A binder for this site has to meet two demands at once. The target presents a strand whose exposed backbone can pair with a strand of the binder, and whose side chains alternate between greasy and charged. Beside it lie an acidic loop and a patch where positive and negative charges sit close together. A good side chain must therefore bury grease without stranding a charge.

The target is a DUF5348 domain-containing protein from bacteria, and the binder is a small designed protein of 93 residues. All structures and binding outcomes here are computational estimates based on predicted interfaces; nothing has been measured.

Target sequence: MKIVDITPCYRITLENGSYGMETYIDTDSKLRITFDDGKTLTGYIERVEYGTYPDENDTLIIRAEDDKLYILVGNGITDIEELSE
Starting binder sequence: DDDDDDDDLIIFEIGDVVVIMSRRGILEMIRRYRERYREFDPSDPDEQRAAIKRLLVRMILRPVSPDISDEEEKELRAYVEPIISELIDEVFN

A model of the two together, with the target as the first chain:
Amino acid sequence: MKIVDITPCYRITLENGSYGMETYIDTDSKLRITFDDGKTLTGYIERVEYGTYPDENDTLIIRAEDDKLYILVGNGITDIEELSE
Amino acid sequence: DDDDDDDDLIIFEIGDVVVIMSRRGILEMIRRYRERYREFDPSDPDEQRAAIKRLLVRMILRPVSPDISDEEEKELRAYVEPIISELIDEVFN
């Protein structure tokens, strides 16, 4: 048995009723993020700020197409979608 | 503009950084933290409110801190703290 590939990714879990819905997103993928009001943001994960306090949500920092950093605070994200370039 | 109290995004721009907060998401976080702190000390809501405020303000400022100046951080804190306090008041009323 040998290593044939190593791909860095984020495992992101979105709330789905009583269950979490897990998705694996490559760290360099272009994403479309959908908020609970239906608005979207397109960009790349610049970094992640992990919650350290119990019940503290993780935060996504997105480098968007307008070259700004978007700090996504709270848990108003309803979908994350990998896009083909 | 339907019922924007439930689903509004709160958007703040400082320099090349944009902070987006989900009003609904923040309110849900405050409610969860209120339930947790009531379990430990349900008779002291002022201490509970202060702890929740510190946590939420830190959660907003920490990710932004590397990309803004010390003066911009002070401005952001001054802007964010009243908003967070109002949201906490909404839950605790």
């Amino acid at each position: 048995m040998k290593i044939v590939d190593i791909t860095p990714c984020y495992r992101i879990t979105l709330e789905n009723g009583s269950y979490g819905m897990e998705t694996y997103i490559d760290t360099d993928s272009k994403l479309r993020i959908t908020f609970d009001d239906g608005k979207t943001l397109t960009g790349y994960i610049e970094r992640v700020e992990y919650g350290t306090y119990p019940d503290e949500n993780d935060t996504l920092i997105i480098r968007a197409e307008d070259d700004k950093l978007y700090i996504l605070v709270g848990n108003g994200i309803t979908d994350i979608e990998e896009l083909s370039e | 503009d339907d019922d924007d109290d439930d689903d509004d995004l709160i958007i703040f721009e400082i320099g090349d950084v944009v902070v987006i907060m989900s009003r609904r998401g923040i309110l849900e976080m405050i409610r969860r933290y209120r339930e947790r702190y009531r379990e430990f000390d349900p008779s002291d809501p002022d201490e509970q409110r202060a702890a929740i405020k510190r946590l939420l303000v830190r959660m907003i400022l920490r990710p932004v801190s590397p990309d803004i100046s010390d003066e911009e951080e002070k401005e952001l804190r001054a802007y964010v703290e009243p908003i967070i306090s109002e949201l906490i008041d909404e839950v605790f009323n």

In the starting model, the binder's second strand (residues 17 to 22) pairs with target residues 69 to 73. The binder's first helix faces the acidic loop around target Asp55, and its second helix crosses target Glu49, Ile61 and Ile71. Each design below changes the best design so far.

### Design 1: V18E and V64L

Val18 lies on the binder's second strand and Val64 on its second helix. Effect of V18E with V64L on target engagement: predicted to be far weaker than in the best design so far, so neither is kept. Val18 rests against target Lys68 and Tyr70. Glu18 stays there and adds a salt bridge to Lys68, while Leu64 still touches target Ile71. Perhaps a charge is costly beside Tyr70, but the pairing prevents a firm assignment.

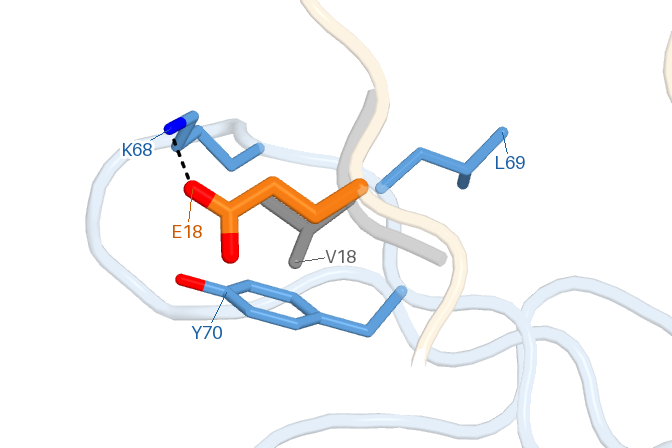
V18E beside target Lys68, Leu69 and Tyr70, with the old side chain in gray, the new one in orange and the target's residues in blue. In every panel, a dashed line is a polar contact in that particular model; the description keeps to bonds found in a majority of the models.

### Design 2: D8I and S22Q

Asp8 is in a binder loop away from the target; Ser22 ends the second strand. Together, D8I and S22Q are classed as affinity-reducing by prediction, and the best design so far stands. Ser22 offers only a backbone hydrogen bond to target Val73. Gln22 keeps it and adds hydrogen bonds to target Asp36 and the backbone of Gly76, plus contact with Asn75. These gains don't explain the loss; possibly the longer polar side chain pays too much to leave water.

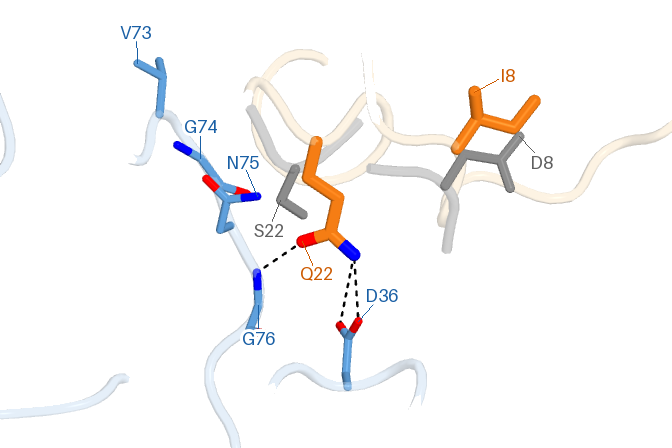
S22Q and D8I, drawn with target Asp36, Val73, Gly74, Asn75 and Gly76.

### Design 3: V18I and V19P

These neighbors sit mid-strand in the binder. With V18I and V19P in place, target binding is predicted to be preserved, at about the same level, and the substitutions are not carried forward. Ile18 keeps Val18's contacts with target Lys68 and Tyr70 and its backbone pairing. Pro19 touches target Ile71 only lightly, where Val19 had a fuller contact. Ile18 probably fits because it is as greasy as valine and only slightly larger.

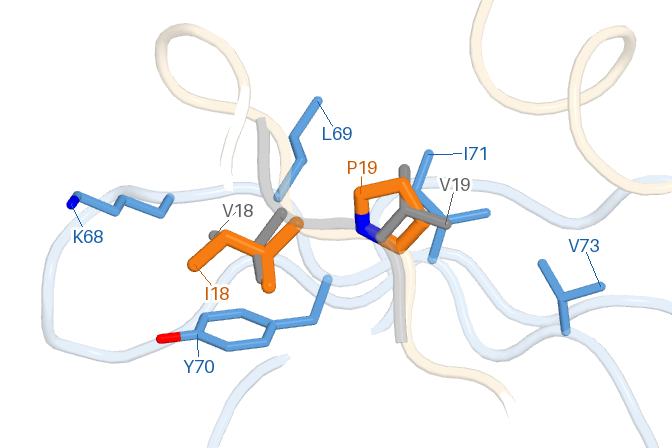
V18I and V19P alongside target Lys68, Leu69, Tyr70, Ile71 and Val73.

### Design 4: S22T and P63D

Ser22 is at the strand's end, and Pro63 is on the second helix. After S22T and P63D, the binder is predicted to bind less tightly, so both are dropped. Pro63 covers target Glu49, Ile61 and Ile71. Asp63 loses the two isoleucines, gains a hydrogen bond to target Thr59, and brings its negative charge close to Glu49. That repulsion is a plausible cause, though Thr22, which newly touches target Gly76, changed too.

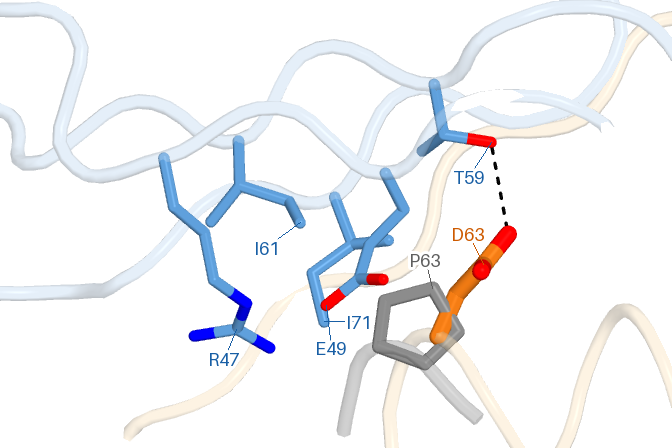
P63D facing target Arg47, Glu49, Thr59, Ile61 and Ile71.

### Design 5: M59L and P66Q

Met59 is on the second helix and Pro66 in the loop after it. Effect of M59L with P66Q on target engagement: predicted to be comparable to the best design so far, which remains in place. Leu59 contacts target Glu56 just as Met59 did, and Gln66 grazes target Arg47 as lightly as Pro66. The unchanged contacts suggest one greasy side chain can stand in for another at position 59.

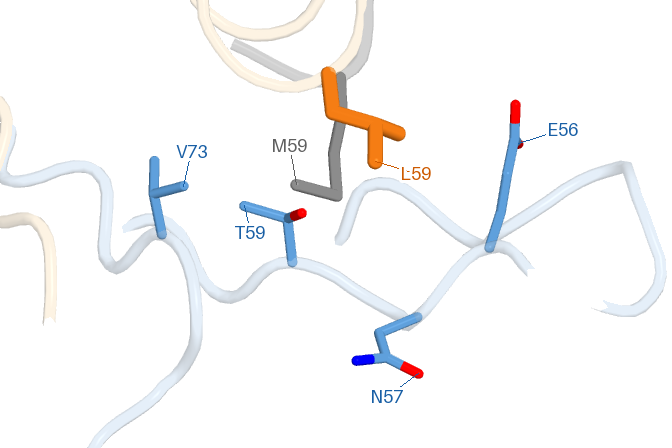
M59L near target Glu56, Asn57, Thr59 and Val73.

### Design 6: G25F and P63A

Gly25 is on the first helix, Pro63 on the second. The pair is classed as affinity-reducing by prediction, and neither substitution is retained. Phe25 reaches target Asn57 and Gly74, which Gly25 could not. Ala63 gives up target Glu49, Ile61 and Ile71 for a contact with Thr59. The small alanine may simply cover too little, but the two effects cannot be separated.

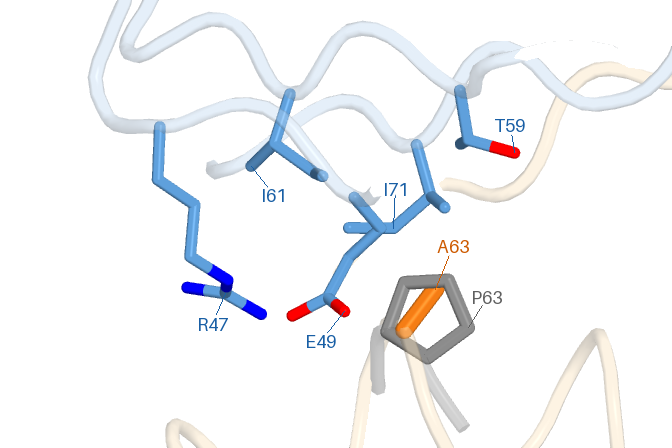
P63A with target Arg47, Glu49, Thr59, Ile61 and Ile71.

### Design 7: V18I and M59L

Position 18 is on the second strand and 59 on the second helix. With V18I and M59L, target binding is predicted to be preserved, and the best design so far does not change. Ile18 still covers target Lys68 and Tyr70, and Leu59 still covers Glu56. Both swaps keep a greasy side chain, which probably explains why so little shifts.

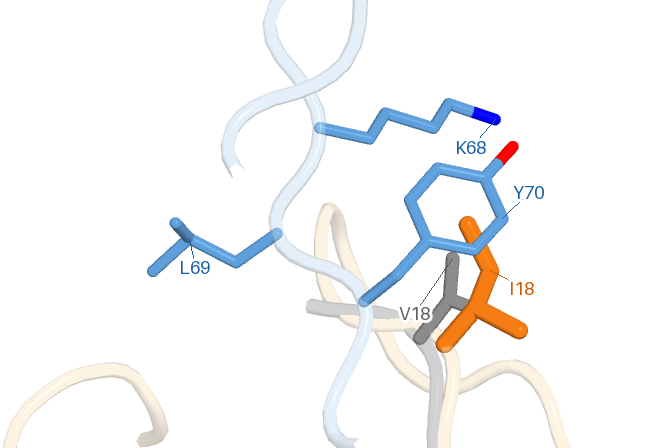
V18I against target Lys68, Leu69 and Tyr70.

### Design 8: L55F and V64F

Both positions are on the second helix. After L55F and V64F, the binder is predicted to bind less tightly, and both are set aside. Phe55 keeps Leu55's contact with target Tyr53 and adds Glu56; Phe64 still meets target Ile71. Meanwhile binder Val19 loses its own contact with Ile71. The bulk of Phe64 may be crowding that spot, though either phenylalanine could be responsible.

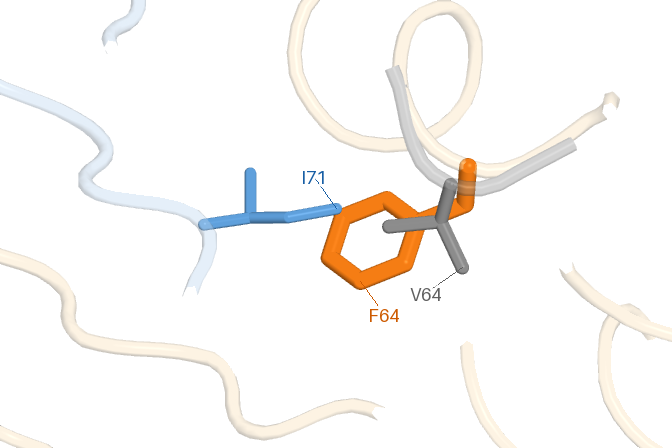
V64F beside target Ile71.

### Design 9: S22N and E28T

Ser22 ends the second strand; Glu28 is on the first helix, clear of the target. Effect of S22N with E28T on target engagement: predicted to be reduced relative to the best design so far, which is kept. Asn22 retains the backbone bond to target Val73, gains a hydrogen bond to Asp36 and touches Gly76. Thr28, like Glu28, makes no lasting contact. As with Gln22, burying a larger polar group may cost more than its new bond returns.

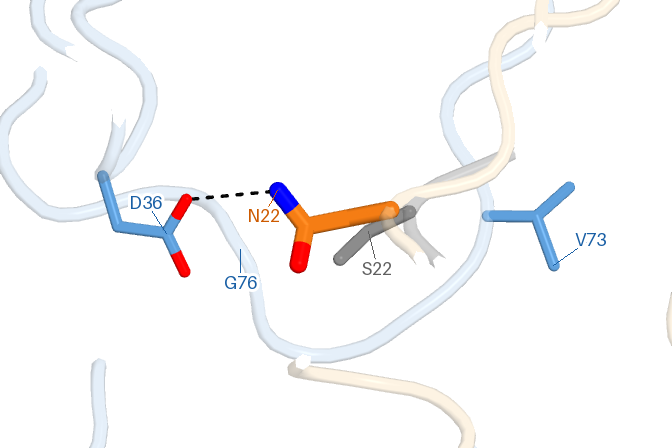
S22N with target Asp36, Val73 and Gly76.

### Design 10: M29R and Y79Q

Met29 is on the first helix and Tyr79 on the third, away from the target. The pair is classed as affinity-neutral by prediction and is not carried forward. Met29 only brushes target Asn57 and Gly74. Arg29 hydrogen-bonds to Asn57 and to the backbone of Asp55, and rests on Glu56. Elsewhere, binder Ser22 loses its backbone bond to target Val73, which may offset the gain.

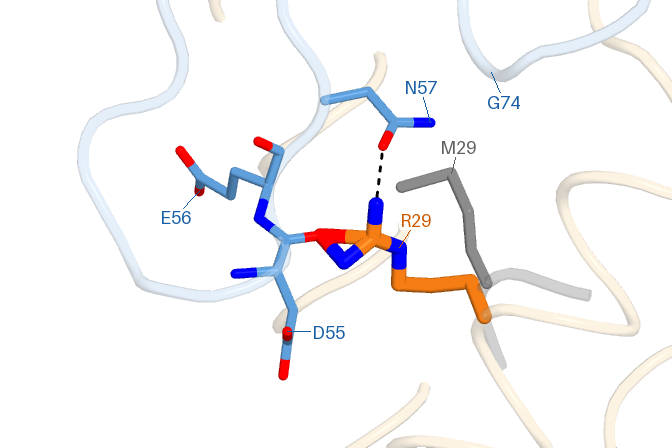
M29R reaching toward target Asp55, Glu56, Asn57 and Gly74.

### Design 11: E13G and V18S

These positions lie on the binder's first and second strands. With E13G and V18S, target binding is predicted to be diminished, so both are discarded. Glu13 forms a salt bridge with target Lys68, and Gly13 has no side chain to replace it. Ser18 keeps the backbone pairing and touches Tyr70, but no longer covers Lys68. Losing a charge pair and a greasy surface together plausibly hurts; their shares are unknown.

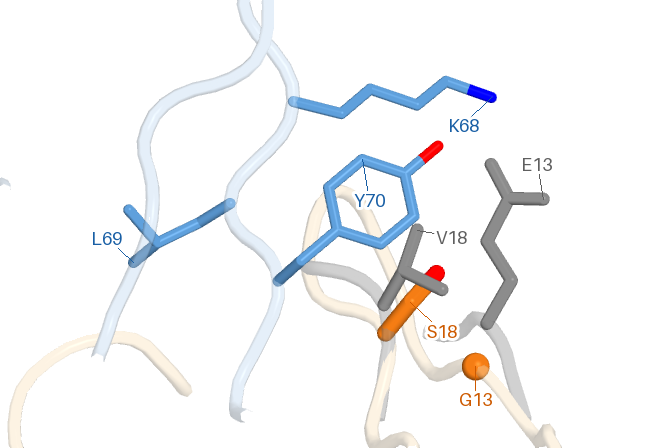
V18S and E13G near target Lys68, Leu69 and Tyr70.

### Design 12: P63K and P66E

Both prolines are near the end of the second helix, one on it and one in the following loop. After P63K and P66E, the binder is predicted to bind more tightly, and both are carried forward. Lys63 keeps the backbone bond to target Arg47 and contact with Ile71, while adding a salt bridge to Glu56 and a hydrogen bond to Thr59. Glu66 merely grazes Arg47. A positive charge among acids is a sensible reason, though P66E may contribute.

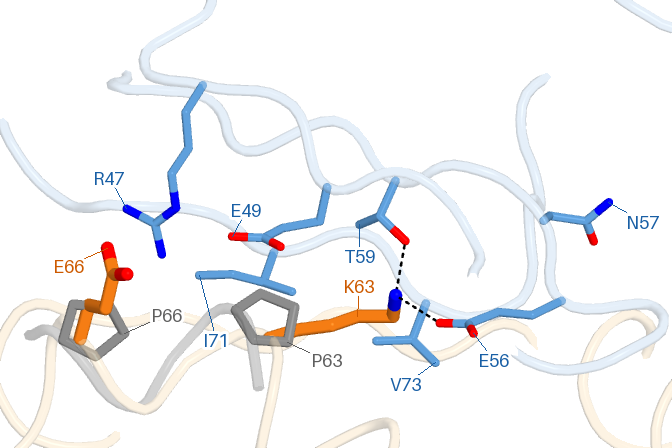
P63K and P66E with target Arg47, Glu49, Glu56, Asn57, Thr59, Ile71 and Val73.

### Design 13: I20L, S22D, R32H and D67Q

The four positions span the second strand, first helix and a loop. Effect of this set on target engagement: predicted to be reduced relative to the best design so far, which stays unchanged. Leu20 keeps Ile20's contacts with target Phe35, Tyr70 and Leu72, and His32 still touches Asp55. But Asp22 sits close to target Asp36, and Gln67 loses Asp67's salt bridge to Arg47. These charge changes probably matter, in unknown proportion.

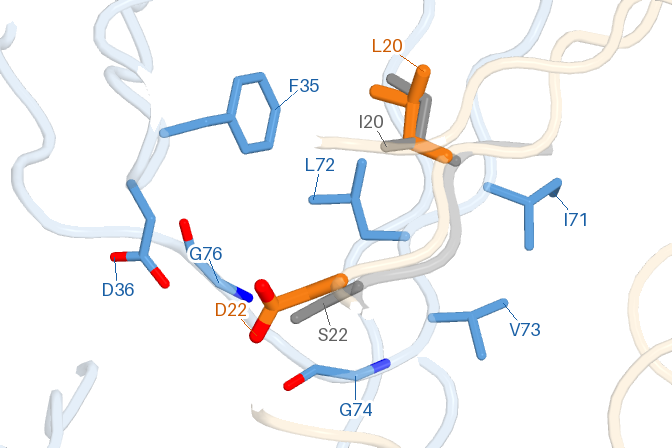
I20L and S22D around target Phe35, Asp36, Ile71, Leu72, Val73, Gly74 and Gly76.

### Design 14: L55M and K63Y

Both positions are on the second helix. The pair is classed as affinity-neutral by prediction, so Leu55 and Lys63 remain. Met55 loses the contact with target Tyr53. Tyr63 gives up the salt bridge to Glu56 and the hydrogen bond to Thr59, but covers Glu49, Thr59 and Ile71. The broad aromatic surface may make up for the missing charge.

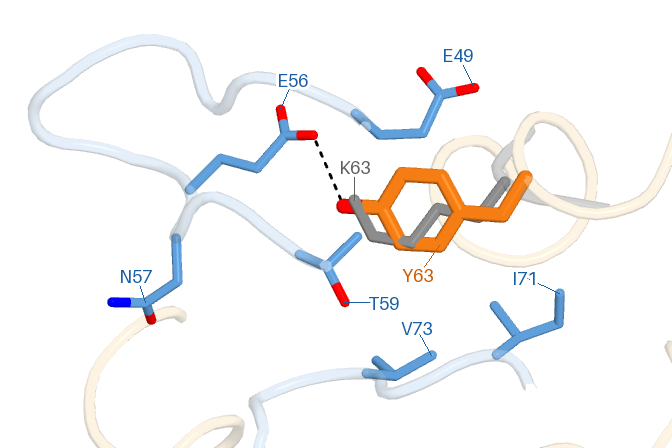
K63Y with target Glu49, Glu56, Asn57, Thr59, Ile71 and Val73.

### Design 15: M21I and K63E

Met21 is on the second strand, Lys63 on the second helix. With M21I and K63E, target binding is predicted to be diminished, and neither is adopted. Ile21 touches target Val73 just as Met21 did. Glu63 keeps a hydrogen bond to Thr59 but replaces the salt bridge to Glu56 with a pair of like charges, which seems the likelier source of the loss.

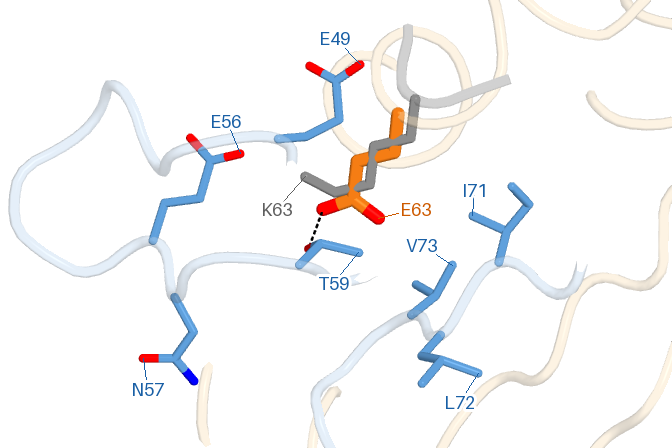
K63E near target Glu49, Glu56, Asn57, Thr59, Ile71, Leu72 and Val73.

### Design 16: I20L and G25Y

Ile20 is on the second strand and Gly25 on the first helix. After I20L and G25Y, the binder is predicted to bind more tightly, and both join the best design so far. Leu20 keeps target Tyr70 and Leu72 but lets go of Phe35. Tyr25 covers Asn57, Val73 and Gly74, and its side chain hydrogen-bonds to Asn57's backbone. Tyrosine's mix of aromatic surface and polar group probably helps, though I20L is not isolated.

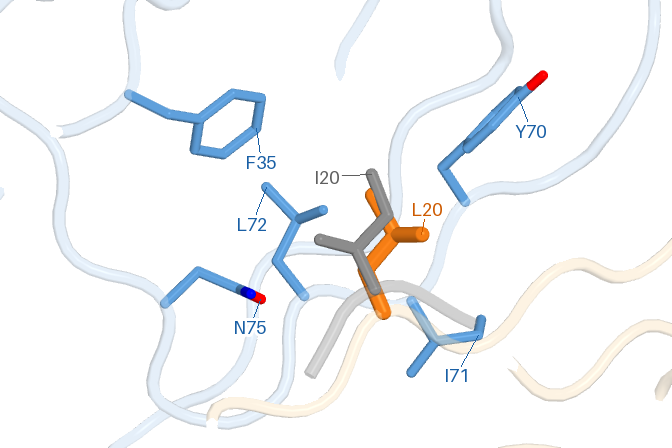
I20L with target Phe35, Tyr70, Ile71, Leu72 and Asn75.

### Design 17: Q48G, L55I, V64A and Y79Q

Positions 48, 55 and 64 are on the second helix, and 79 is on the third. Effect of this set on target engagement: predicted to be improved relative to the best design so far, and all four are carried forward. Residues 48 and 79 don't meet the target before or after. Ile55 keeps Leu55's contact with target Tyr53, while Ala64 only grazes Ile71. Binder Glu66 now forms a salt bridge with target Arg47. The contacts don't show which substitution matters.

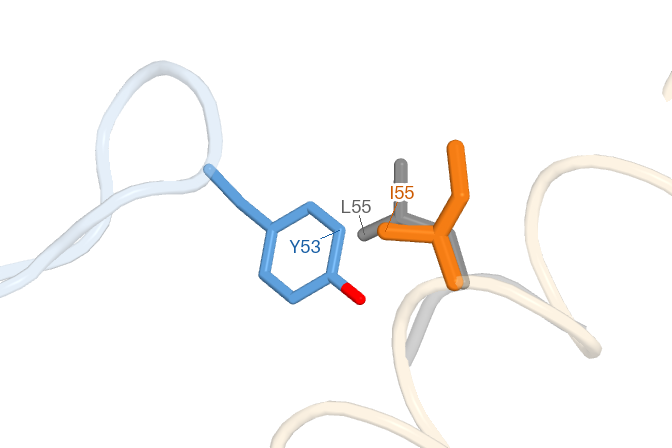
L55I facing target Tyr53.

### Design 18: S22W and K63L

Ser22 ends the second strand; Lys63 is on the second helix. The pair is classed as affinity-reducing by prediction, and neither is kept. Trp22 spreads over target Phe35, Leu72, Val73, Gly74 and Asn75. Leu63 still covers Glu49, Thr59 and Ile71 but loses Lys63's salt bridges to Glu49 and Glu56. Leaving those acids unpaired may outweigh the added grease, though Trp22 could also be at fault.

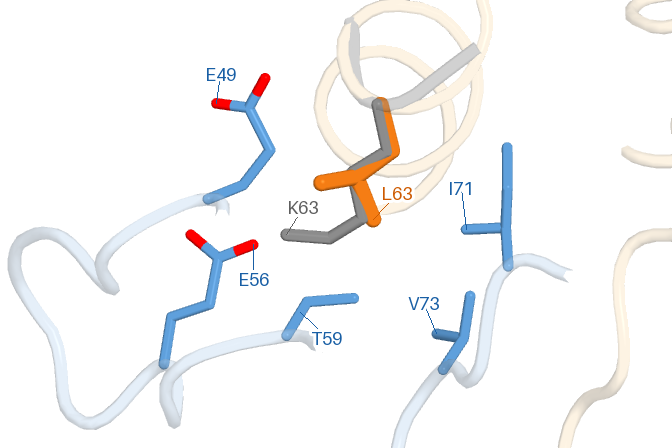
K63L with target Glu49, Glu56, Thr59, Ile71 and Val73.

### The overall best and what this target wants

The overall best is the design reached with Q48G, L55I, V64A and Y79Q, built on P63K, P66E, I20L and G25Y. It is predicted to bind far better than the start.

Final binder sequence: DDDDDDDDLIIFEIGDVVVLMSRRYILEMIRRYRERYREFDPSDPDEGRAAIKRILVRMILRKASEDISDEEEKELRAQVEPIISELIDEVFN

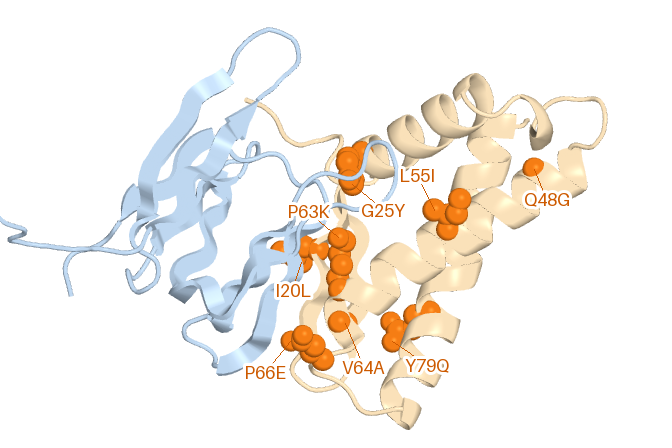
The whole final complex, with the target in pale blue, the binder in pale orange and the side chains that differ from the start as orange spheres.

The predictions favor a binder strand that pairs with target residues 69 to 73 and stays greasy where it covers them. At binder position 18, valine and isoleucine serve equally well, while glutamate and serine appear only in weaker designs. Leucine is acceptable at position 20. Serine is the safest choice at 22: glutamine, threonine, asparagine, aspartate and tryptophan all appear in weaker designs, always with another change, so the evidence is consistent but indirect.

Position 63 faces target Glu49 and Glu56. Lysine suits it, tyrosine seems tolerable, and acids are best avoided; alanine and leucine also accompany losses. Acids belong opposite the target's positive charges instead: Glu13 near Lys68, and Glu66 and Asp67 near Arg47.

On the first helix, tyrosine at 25 looks favorable beside Asn57 and Val73, whereas phenylalanine was tried only alongside P63A, in a weaker design. On the second helix, a modest greasy residue at 55 meets Tyr53, leucine can replace methionine at 59, and a small residue at 64 is compatible with the best design, while phenylalanine there is doubtful. Above all, added contacts alone don't predict a gain: charge and size must suit the spot too.